Side-chain choices in a minibinder for glutathione peroxidase

The starting design is an 84-residue helical minibinder with a long loop between its first two helices. It has no reliably predicted position on its target, a glutathione peroxidase. All structures and binding outcomes here come from computation, and none from experiment.

Target sequence: MWIGLNAWPCYSGSTLEQFPVLNRLMTTFKDASFSILGFPCNQFGLQSPEENEETLSVLQYVRPGQGFLPNFPLFAKVDVNGHKEHPLYAYLKESCPFVNTIIGDTHRLHWSPVKVSDVRWNFEKFLVDADGIPIRRYDLKTSFDVIESDIHMLLKKDSASTDSSN

Starting binder sequence: SSDDESERARLFIAALKELADSPSGDDDDDDQMLRVSSTNLEDLLDFFIRALKRILKFSPDNEEAKEILAKFEKKREKFRERNR

This is the structural model for those sequences.
């Protein structure tokens, strides 16, 4: 079972809070078929100006800093909204309903076209099952306890199911 | 339904194809998916390989899925050689 997360190594205060907890999730589920996938994106307040090659160094020395290293994969920078959106995010957005009904102020939307399903901000997360189906979406404000509980339930479902086609 | 599952599989294969294909980078083994961290690369490749094999179980004729599976299996073998 795999989880697709929009993880963001930028200069925001959320980076200090989110990244250590993401490492803890990886450690909690290290013996399960689980991973976090991080996709850097510069579409929300231009908070990740680094080149792809610099992303690990920024995490380690700037924010969170103090030698922090993610224990989950980080990909090259992608667009999650607009005409250059990565096909993965087109898929995730099409498969999972948005959490926040407010899209935002039109003066702050820096992509086109704008879709109802668009990612709202940094650290939006998609829970994807073992078959690659996105089953739940979380915004930045969703407690990690909720996410962890959902992972536990999904892992139970996978271990109990050998013939779930009914 | 099977039509809905087939469409989701097609979209997921397209997503994995974009992740597997090399962007316009200069590094010899860097695809967009693999550029930033190698910490859990083998586990990630195992995840994608398993997902593609499940798609092929339902759609054995899917040539695009076979091609992408071969790319990921090759990357996993290359990673294992470097870390042995």
């Amino acid at each position: 079972m795999w989880i697709g997360l929009n993880a963001w190594p930028c200069y925001s205060g959320s980076t200090l809070e989110q990244f250590p907890v993401l490492n803890r999730l990886m450690t909690t589920f290290k013996d399960a078929s689980f991973s976090i996938l991080g996709f850097p994106c510069n579409q929300f307040g231009l908070q990740s100006p680094e080149e792809n090659e610099e992303t690990l160094s920024v995490l380690q020395y700037v924010r969170p800093g103090q030698g922090f290293l993610p224990n989950f994969p980080l990909f090259a920078k992608v667009d999650v909204n607009g005409h250059k959106e990565h096909p993965l995010y087109a898929y995730l957005k099409e498969s999972c309903p948005f959490v926040n009904t407010i899209i935002g102020d039109t003066h702050r939307l820096h992509w086109s076209p704008v879709k109802v399903s668009d990612v709202r901000w940094n650290f939006e997360k998609f829970l994807v099952d073992a078959d690659g189906i996105p089953i739940r979406r979380y915004d930045l404000k969703t407690s990690f306890d909720v996410i962890e509980s959902d992972i536990h339930m999904l892992l139970k479902k996978d271990s109990a199911s050998t013939d779930s086609s009914n | 339904s099977s039509d809905d599952e087939s469409e989701r599989a097609r979209l997921f294969i397209a997503a994995l194809k974009e992740l597997a294909d090399s962007p316009s980078g200069d590094d010899d083994d860097d695809d967009q998916m693999l550029r930033v961290s190698s910490t859990n690369l083998e586990d990630l490749l195992d995840f994608f390989i398993r997902a593609l094999k499940r798609i092929l179980k339902f759609s054995p004729d899917n040539e695009e899925a076979k091609e992408i599976l071969a790319k990921f299996e090759k990357k996993r073998e290359k990673f294992r050689e470097r870390n042995r």

Every replacement is in the binder, and each design is compared with the reference, the best design up to that point.

What does Asn40→Gln, in helix 2, do to the starting design? Predicted binding is greatly improved, and this design becomes the reference. The binder now has a defined position, with Gln40 hydrogen-bonding to the backbone of the target's Asn71 and lying against Phe72 and Pro73. Glutamine's extra methylene probably lets the amide reach that backbone.

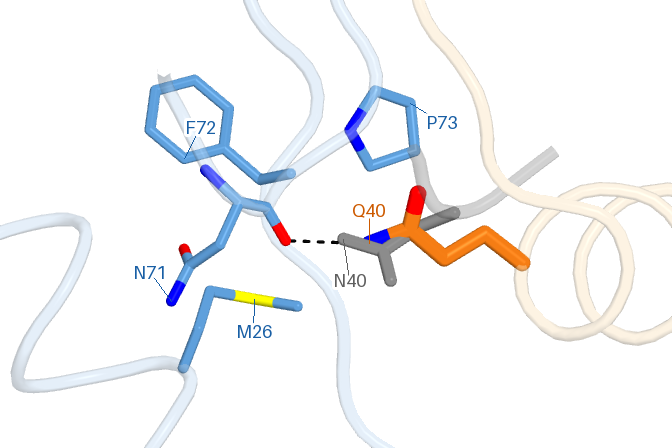
Asn40→Gln near target Asn71, Phe72 and Pro73, with the old side chain gray, the new one orange and the target's residues blue. Dashes in these pictures mark polar contacts in a single prediction; the text counts only contacts that most of the models share.

What follows from Gln32→Glu and Arg35→His in the loop, with Asp43→Leu and Arg54→His in helix 2? The design ranks higher and becomes the reference. His35 keeps arginine's contacts with the target's Leu56 and Pro70 and its backbone hydrogen bonds, and also rests against Leu74. Leu43 reaches the target's Ser33, His54 stays against Asp131, and position 32 loses its backbone bond to Ala76. Added nonpolar contact may explain the gain, but no single replacement can be credited.

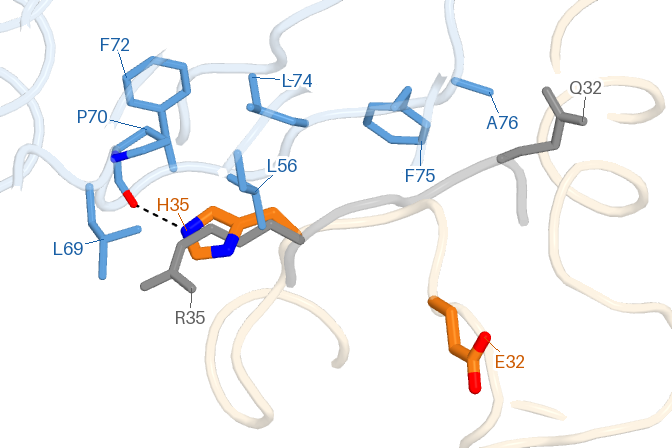
Arg35→His and Gln32→Glu, with target Leu56, Pro70, Leu74 and Ala76.

How does Leu11→Val fare in helix 1? It is predicted to be harmful and is dropped. Leucine touches the target's Ala90, Tyr91 and Glu94, while valine reaches only the first two, and the binder's Arg8 loses Glu94 and Ser95. The shorter, beta-branched side chain seems to fit this surface less well.

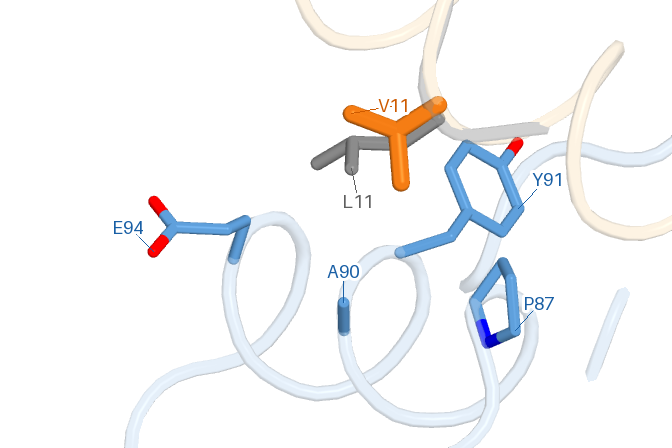
Leu11→Val beside target Ala90, Tyr91 and Glu94.

What about Ala15→Met in helix 1, His35→Leu in the loop, and Arg50→His and His54→Asn in helix 2? The design ranks far lower, with no dependable placement. In the reference, Ala15 sits against the target's Pro87 and Leu88, His35 against Leu56, Pro70 and Leu74, and His54 against Asp131, while Arg50 forms salt bridges with Asp131 and Asp158. Crowding at 15 and lost charge pairing at 50 are plausible causes, though neither is isolated.

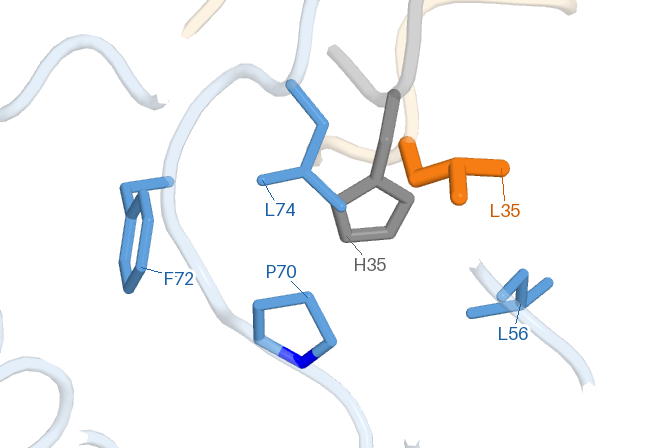
His35→Leu near target Leu56, Pro70 and Leu74.

What comes of Ala20→Leu in helix 1, with Ser22→Ala and Met33→Ile in the loop? Predicted binding is improved, and all three pass into the new reference. Met33 only grazes the target's Leu74 and Phe75, whereas Ile33 settles against Phe75. Positions 20 and 22 make no lasting target contact before or after, but the binder's Leu19 gains the target's Phe39. Better hydrophobic packing could be responsible, although indirect effects from 20 and 22 cannot be excluded.

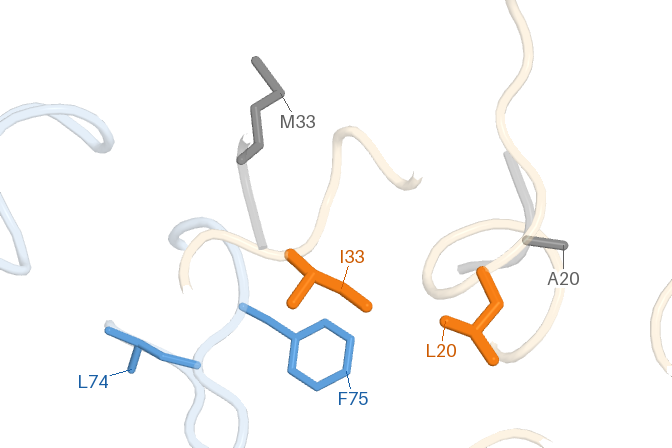
Met33→Ile and Ala20→Leu near target Leu74 and Phe75, with the old binder laid onto the new pose.

How do Leu19→Ile in helix 1, Leu34→Met in the loop and Phe47→Ile in helix 2 compare? Together they are predicted to be harmful. Ile19 keeps the target's Phe75 but loses Phe39 and His86. Met34 keeps its backbone bond to the target's Leu74 but no longer nestles against that residue. Phe47 covers the target's Met1 to Ile3 and Ser33 to Ser35, whereas Ile47 meets only Trp2. Despite new contacts nearby, the changed side chains appear to cover too little surface.

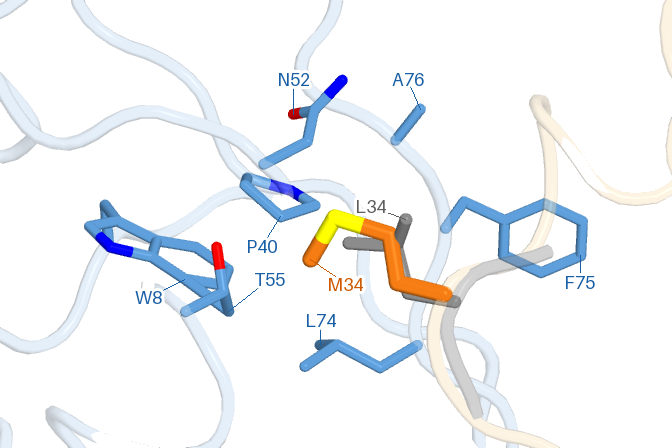
Leu34→Met among target Asn52, Thr55, Leu74, Phe75 and Ala76.

What happens with Arg8→Tyr, Leu11→Tyr and Leu19→Val in helix 1, plus Leu34→Phe in the loop? Predicted binding is sharply reduced, and the binder's position becomes uncertain. Arg8 and Leu11 normally flank the target's Tyr91, Leu19 meets Phe39, Phe75 and His86, and Leu34 fits among Asn52, Thr55 and residues 74 to 76. The new rings may crowd these sites while valine leaves a gap, but their effects cannot be separated.

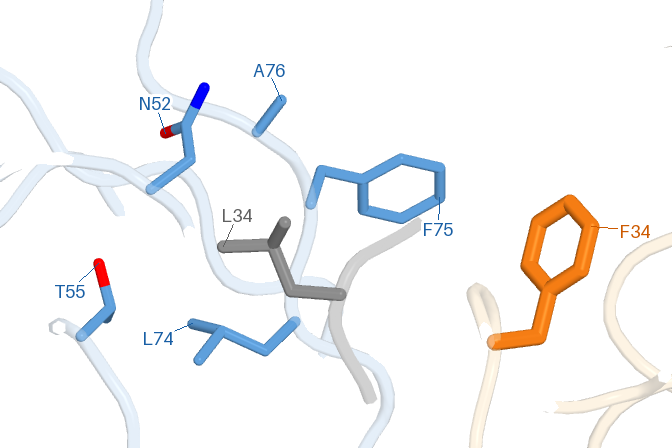
Leu34→Phe laid onto the earlier design's pose, beside target Asn52, Thr55 and Phe75.

What is the effect of Glu67→Arg in helix 3? It is predicted to be harmless, but brings no gain, so the reference stays. Neither side chain makes lasting contact with the target, which probably explains why reversing the charge matters so little.

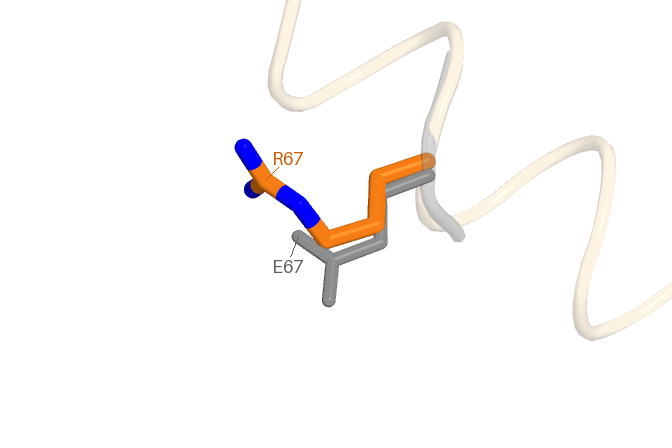
Glu67→Arg, with no target residue close enough to be drawn.

Where do Ser24→Gly and Val36→Thr in the loop, with Phe47→His in helix 2, leave the design? Predicted binding is essentially unchanged, and they are not kept. Position 24 stays clear of the target, and Thr36 touches the target's Pro73 as valine does. His47 covers less than phenylalanine, retaining the target's Met1 and Ser33, but hydrogen-bonds to Ser35. That bond may offset the lost surface.

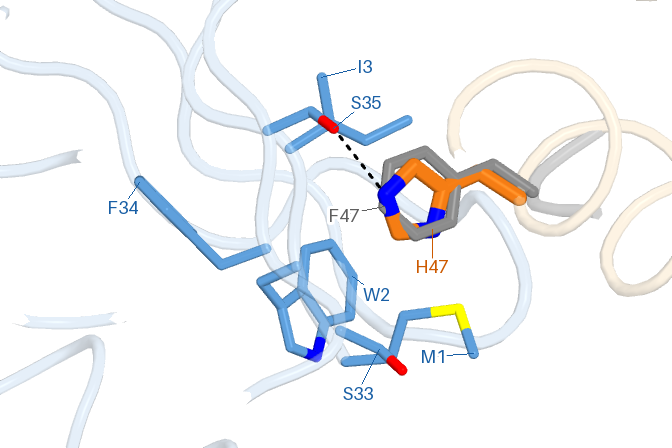
Phe47→His beside target Met1, Trp2, Ile3, Ser33, Phe34 and Ser35.

What results from Val36→Glu in the loop, with Leu44→Met and Arg50→Met in helix 2? The design ranks much lower and has no settled position on the target. Glu36 brings a charge to where valine meets the target's Pro73, and Met44 replaces a leucine touching Leu37 and Pro73. Met50 cannot form arginine's salt bridges or its side-chain bond to the backbone of the target's Ala130. Either charge change could be costly.

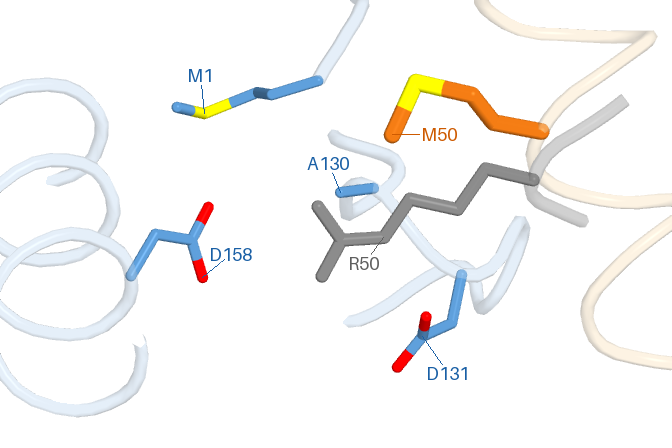
Arg50→Met near target Met1, Ala130, Asp131 and Asp158.

How does the binder respond to Leu11→Ile and Ala15→Ser in helix 1, with Arg50→Leu in helix 2? The combination is predicted to be very harmful. Ile11 keeps the target's Tyr91 but loses Ala90, while Ser15 preserves the contacts with Pro87 and Leu88. Leu50 merely brushes the target's Ala130, and the hydrogen bond and both salt bridges disappear. Each design lacking Arg50 so far ranks far lower, which suggests that its charge matters, although it never changes alone.

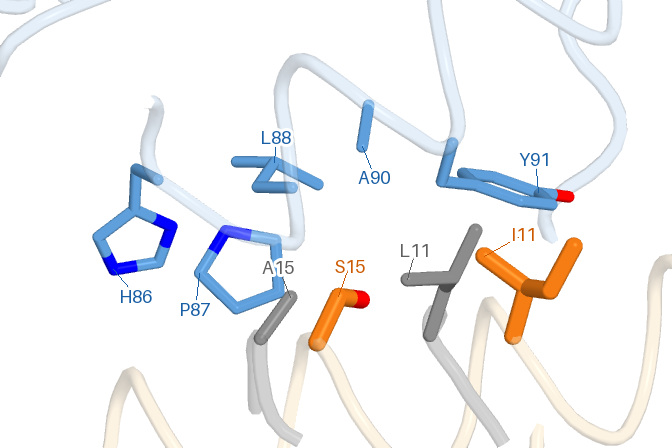
Ala15→Ser and Leu11→Ile along target Pro87, Leu88, Ala90 and Tyr91.

What of Arg8→Gln in helix 1, His35→Tyr in the loop, and Phe47→Met and Leu52→Ser in helix 2? Predicted binding is reduced. Gln8 only skims the target's Tyr91 and Glu94, which arginine lies against. Tyr35 loses histidine's hydrogen bond to the target's Pro70 and its packing with Leu74, and Met47 touches only Trp2. Position 52 stays out of contact, though serine could weaken the binder's fold. Several losses probably add up.

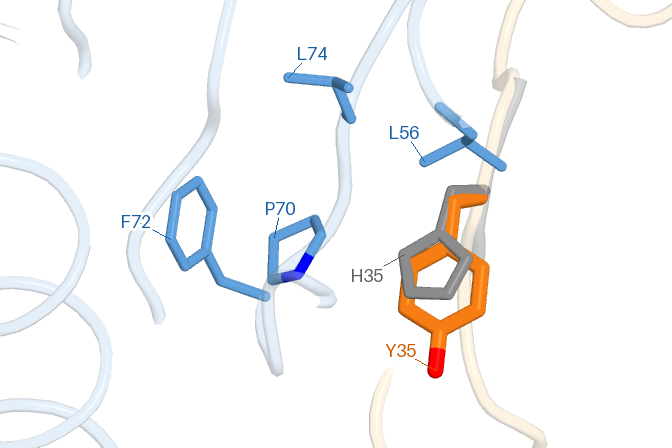
His35→Tyr near target Leu56, Pro70 and Leu74.

What does the loop replacement Val36→Thr do alone? Predicted binding is about the same, and valine stays. Both residues rest against the target's Pro73. Threonine has nearly valine's shape, so this spot seems to accept a small branched side chain with or without a hydroxyl.

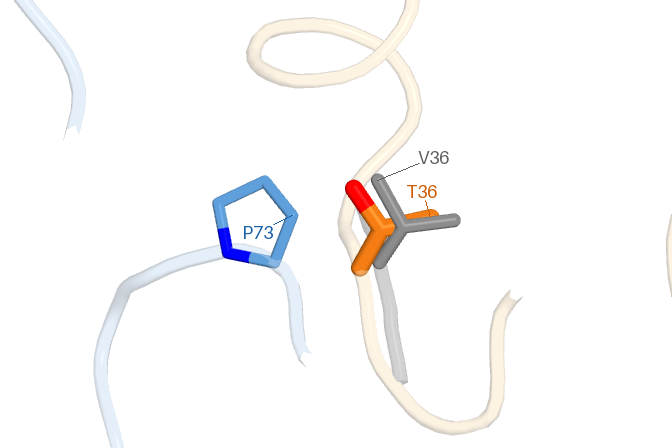
Val36→Thr against target Pro73.

And Leu44→Met alone, in helix 2? It is predicted to be harmless, without displacing the reference. Methionine keeps the target's Leu37 and Pro73 and adds Phe75, as suits a flexible hydrophobic chain, yet the extra contact brings no clear benefit. This points to Glu36 or Met50 as the likelier problem in the earlier design containing Met44.

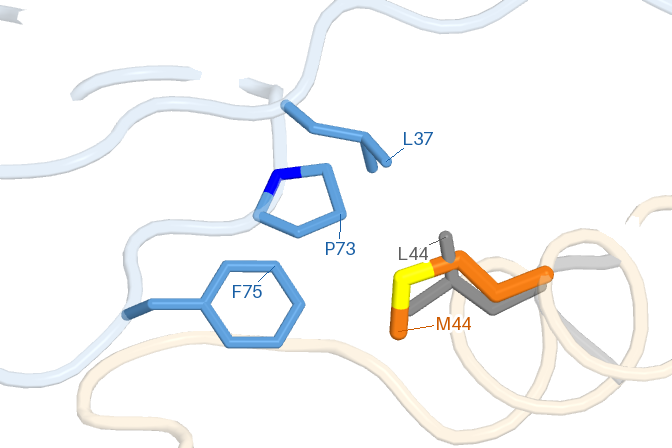
Leu44→Met beside target Leu37, Pro73 and Phe75.

How do Leu19→Trp in helix 1, His35→Met and Val36→Tyr in the loop, and Ala51→Leu in helix 2 turn out? The design ranks far lower and cannot be placed with confidence. Larger side chains replace Leu19 by the target's Phe75, Val36 by Pro73, and Ala51, which just reaches Asp131 and Gly132. Met35 also lacks histidine's hydrogen-bonding ring. Overcrowding is a reasonable guess, but there are no new contacts to confirm it.

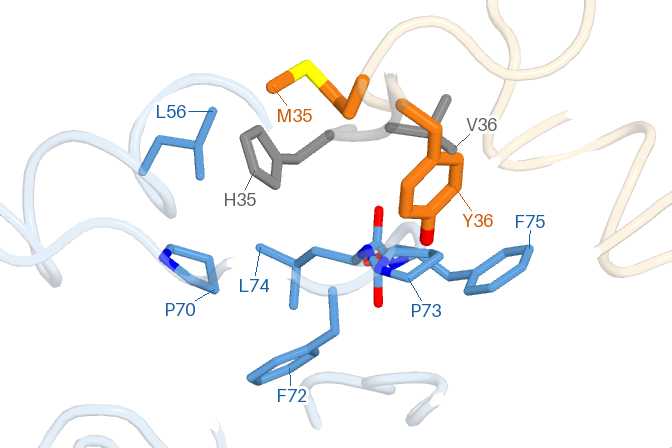
His35→Met and Val36→Tyr laid onto the earlier design's pose, near target Leu56, Pro70, Pro73 and Leu74.

What is the result of Leu11→Tyr in helix 1, Ile33→Val in the loop and Phe47→His in helix 2? Predicted binding is reduced. Tyr11 still meets the target's Ala90 and Tyr91, and Val33 still meets Phe75. His47 again covers less than phenylalanine, this time hydrogen-bonding to the target's Ser33 and the backbone of Met1. Since an earlier design tolerates His47, Tyr11 or Val33 may be the cause, but the contacts do not show why.

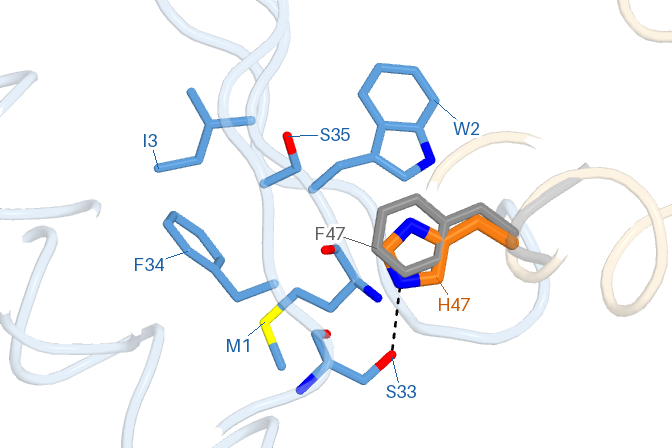
Phe47→His with target Met1, Trp2 and Ser33.

The best design overall ranks far higher than the start and has a confidently predicted interface. It carries Ala20→Leu, Ser22→Ala, Gln32→Glu, Met33→Ile, Arg35→His, Asn40→Gln, Asp43→Leu and Arg54→His.

Final binder sequence: SSDDESERARLFIAALKELLDAPSGDDDDDDEILHVSSTQLELLLDFFIRALKHILKFSPDNEEAKEILAKFEKKREKFRERNR

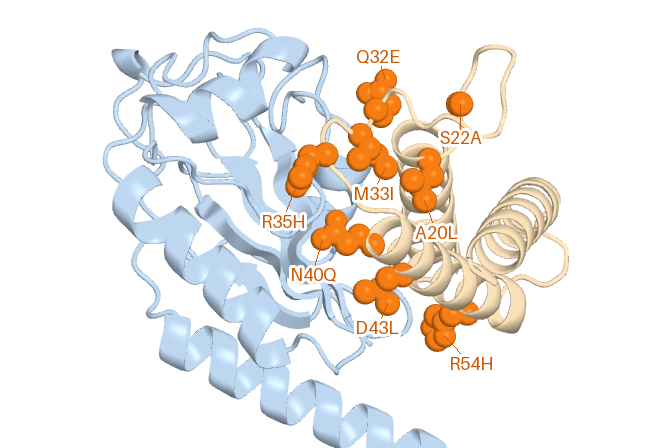
The whole final complex, with the target pale blue, the binder pale orange and side chains that differ from the start as orange spheres.

Against this target, the predictions most clearly favor glutamine at binder position 40, reaching the target's Asn71 backbone, and leucine at 11, against Ala90 and Tyr91. Evidence from combined replacements also favors Arg50 at the target's Asp131 and Asp158, Arg8 beside Tyr91 and Glu94, a small residue at 15 and leucine at 19. In the loop, they favor Ile33, Leu34 and His35, with the backbone hydrogen-bonded to the target's Leu74. Position 47 does best with a ring, phenylalanine or possibly histidine, position 36 accepts valine or threonine, and position 44 accepts leucine or methionine.

The predictions argue against valine at 11 and, less certainly, against removing the charge at 50, putting aliphatic chains at 47 or glutamate at 36, and adding bulk at 11, 15, 19, 34, 36 or 51.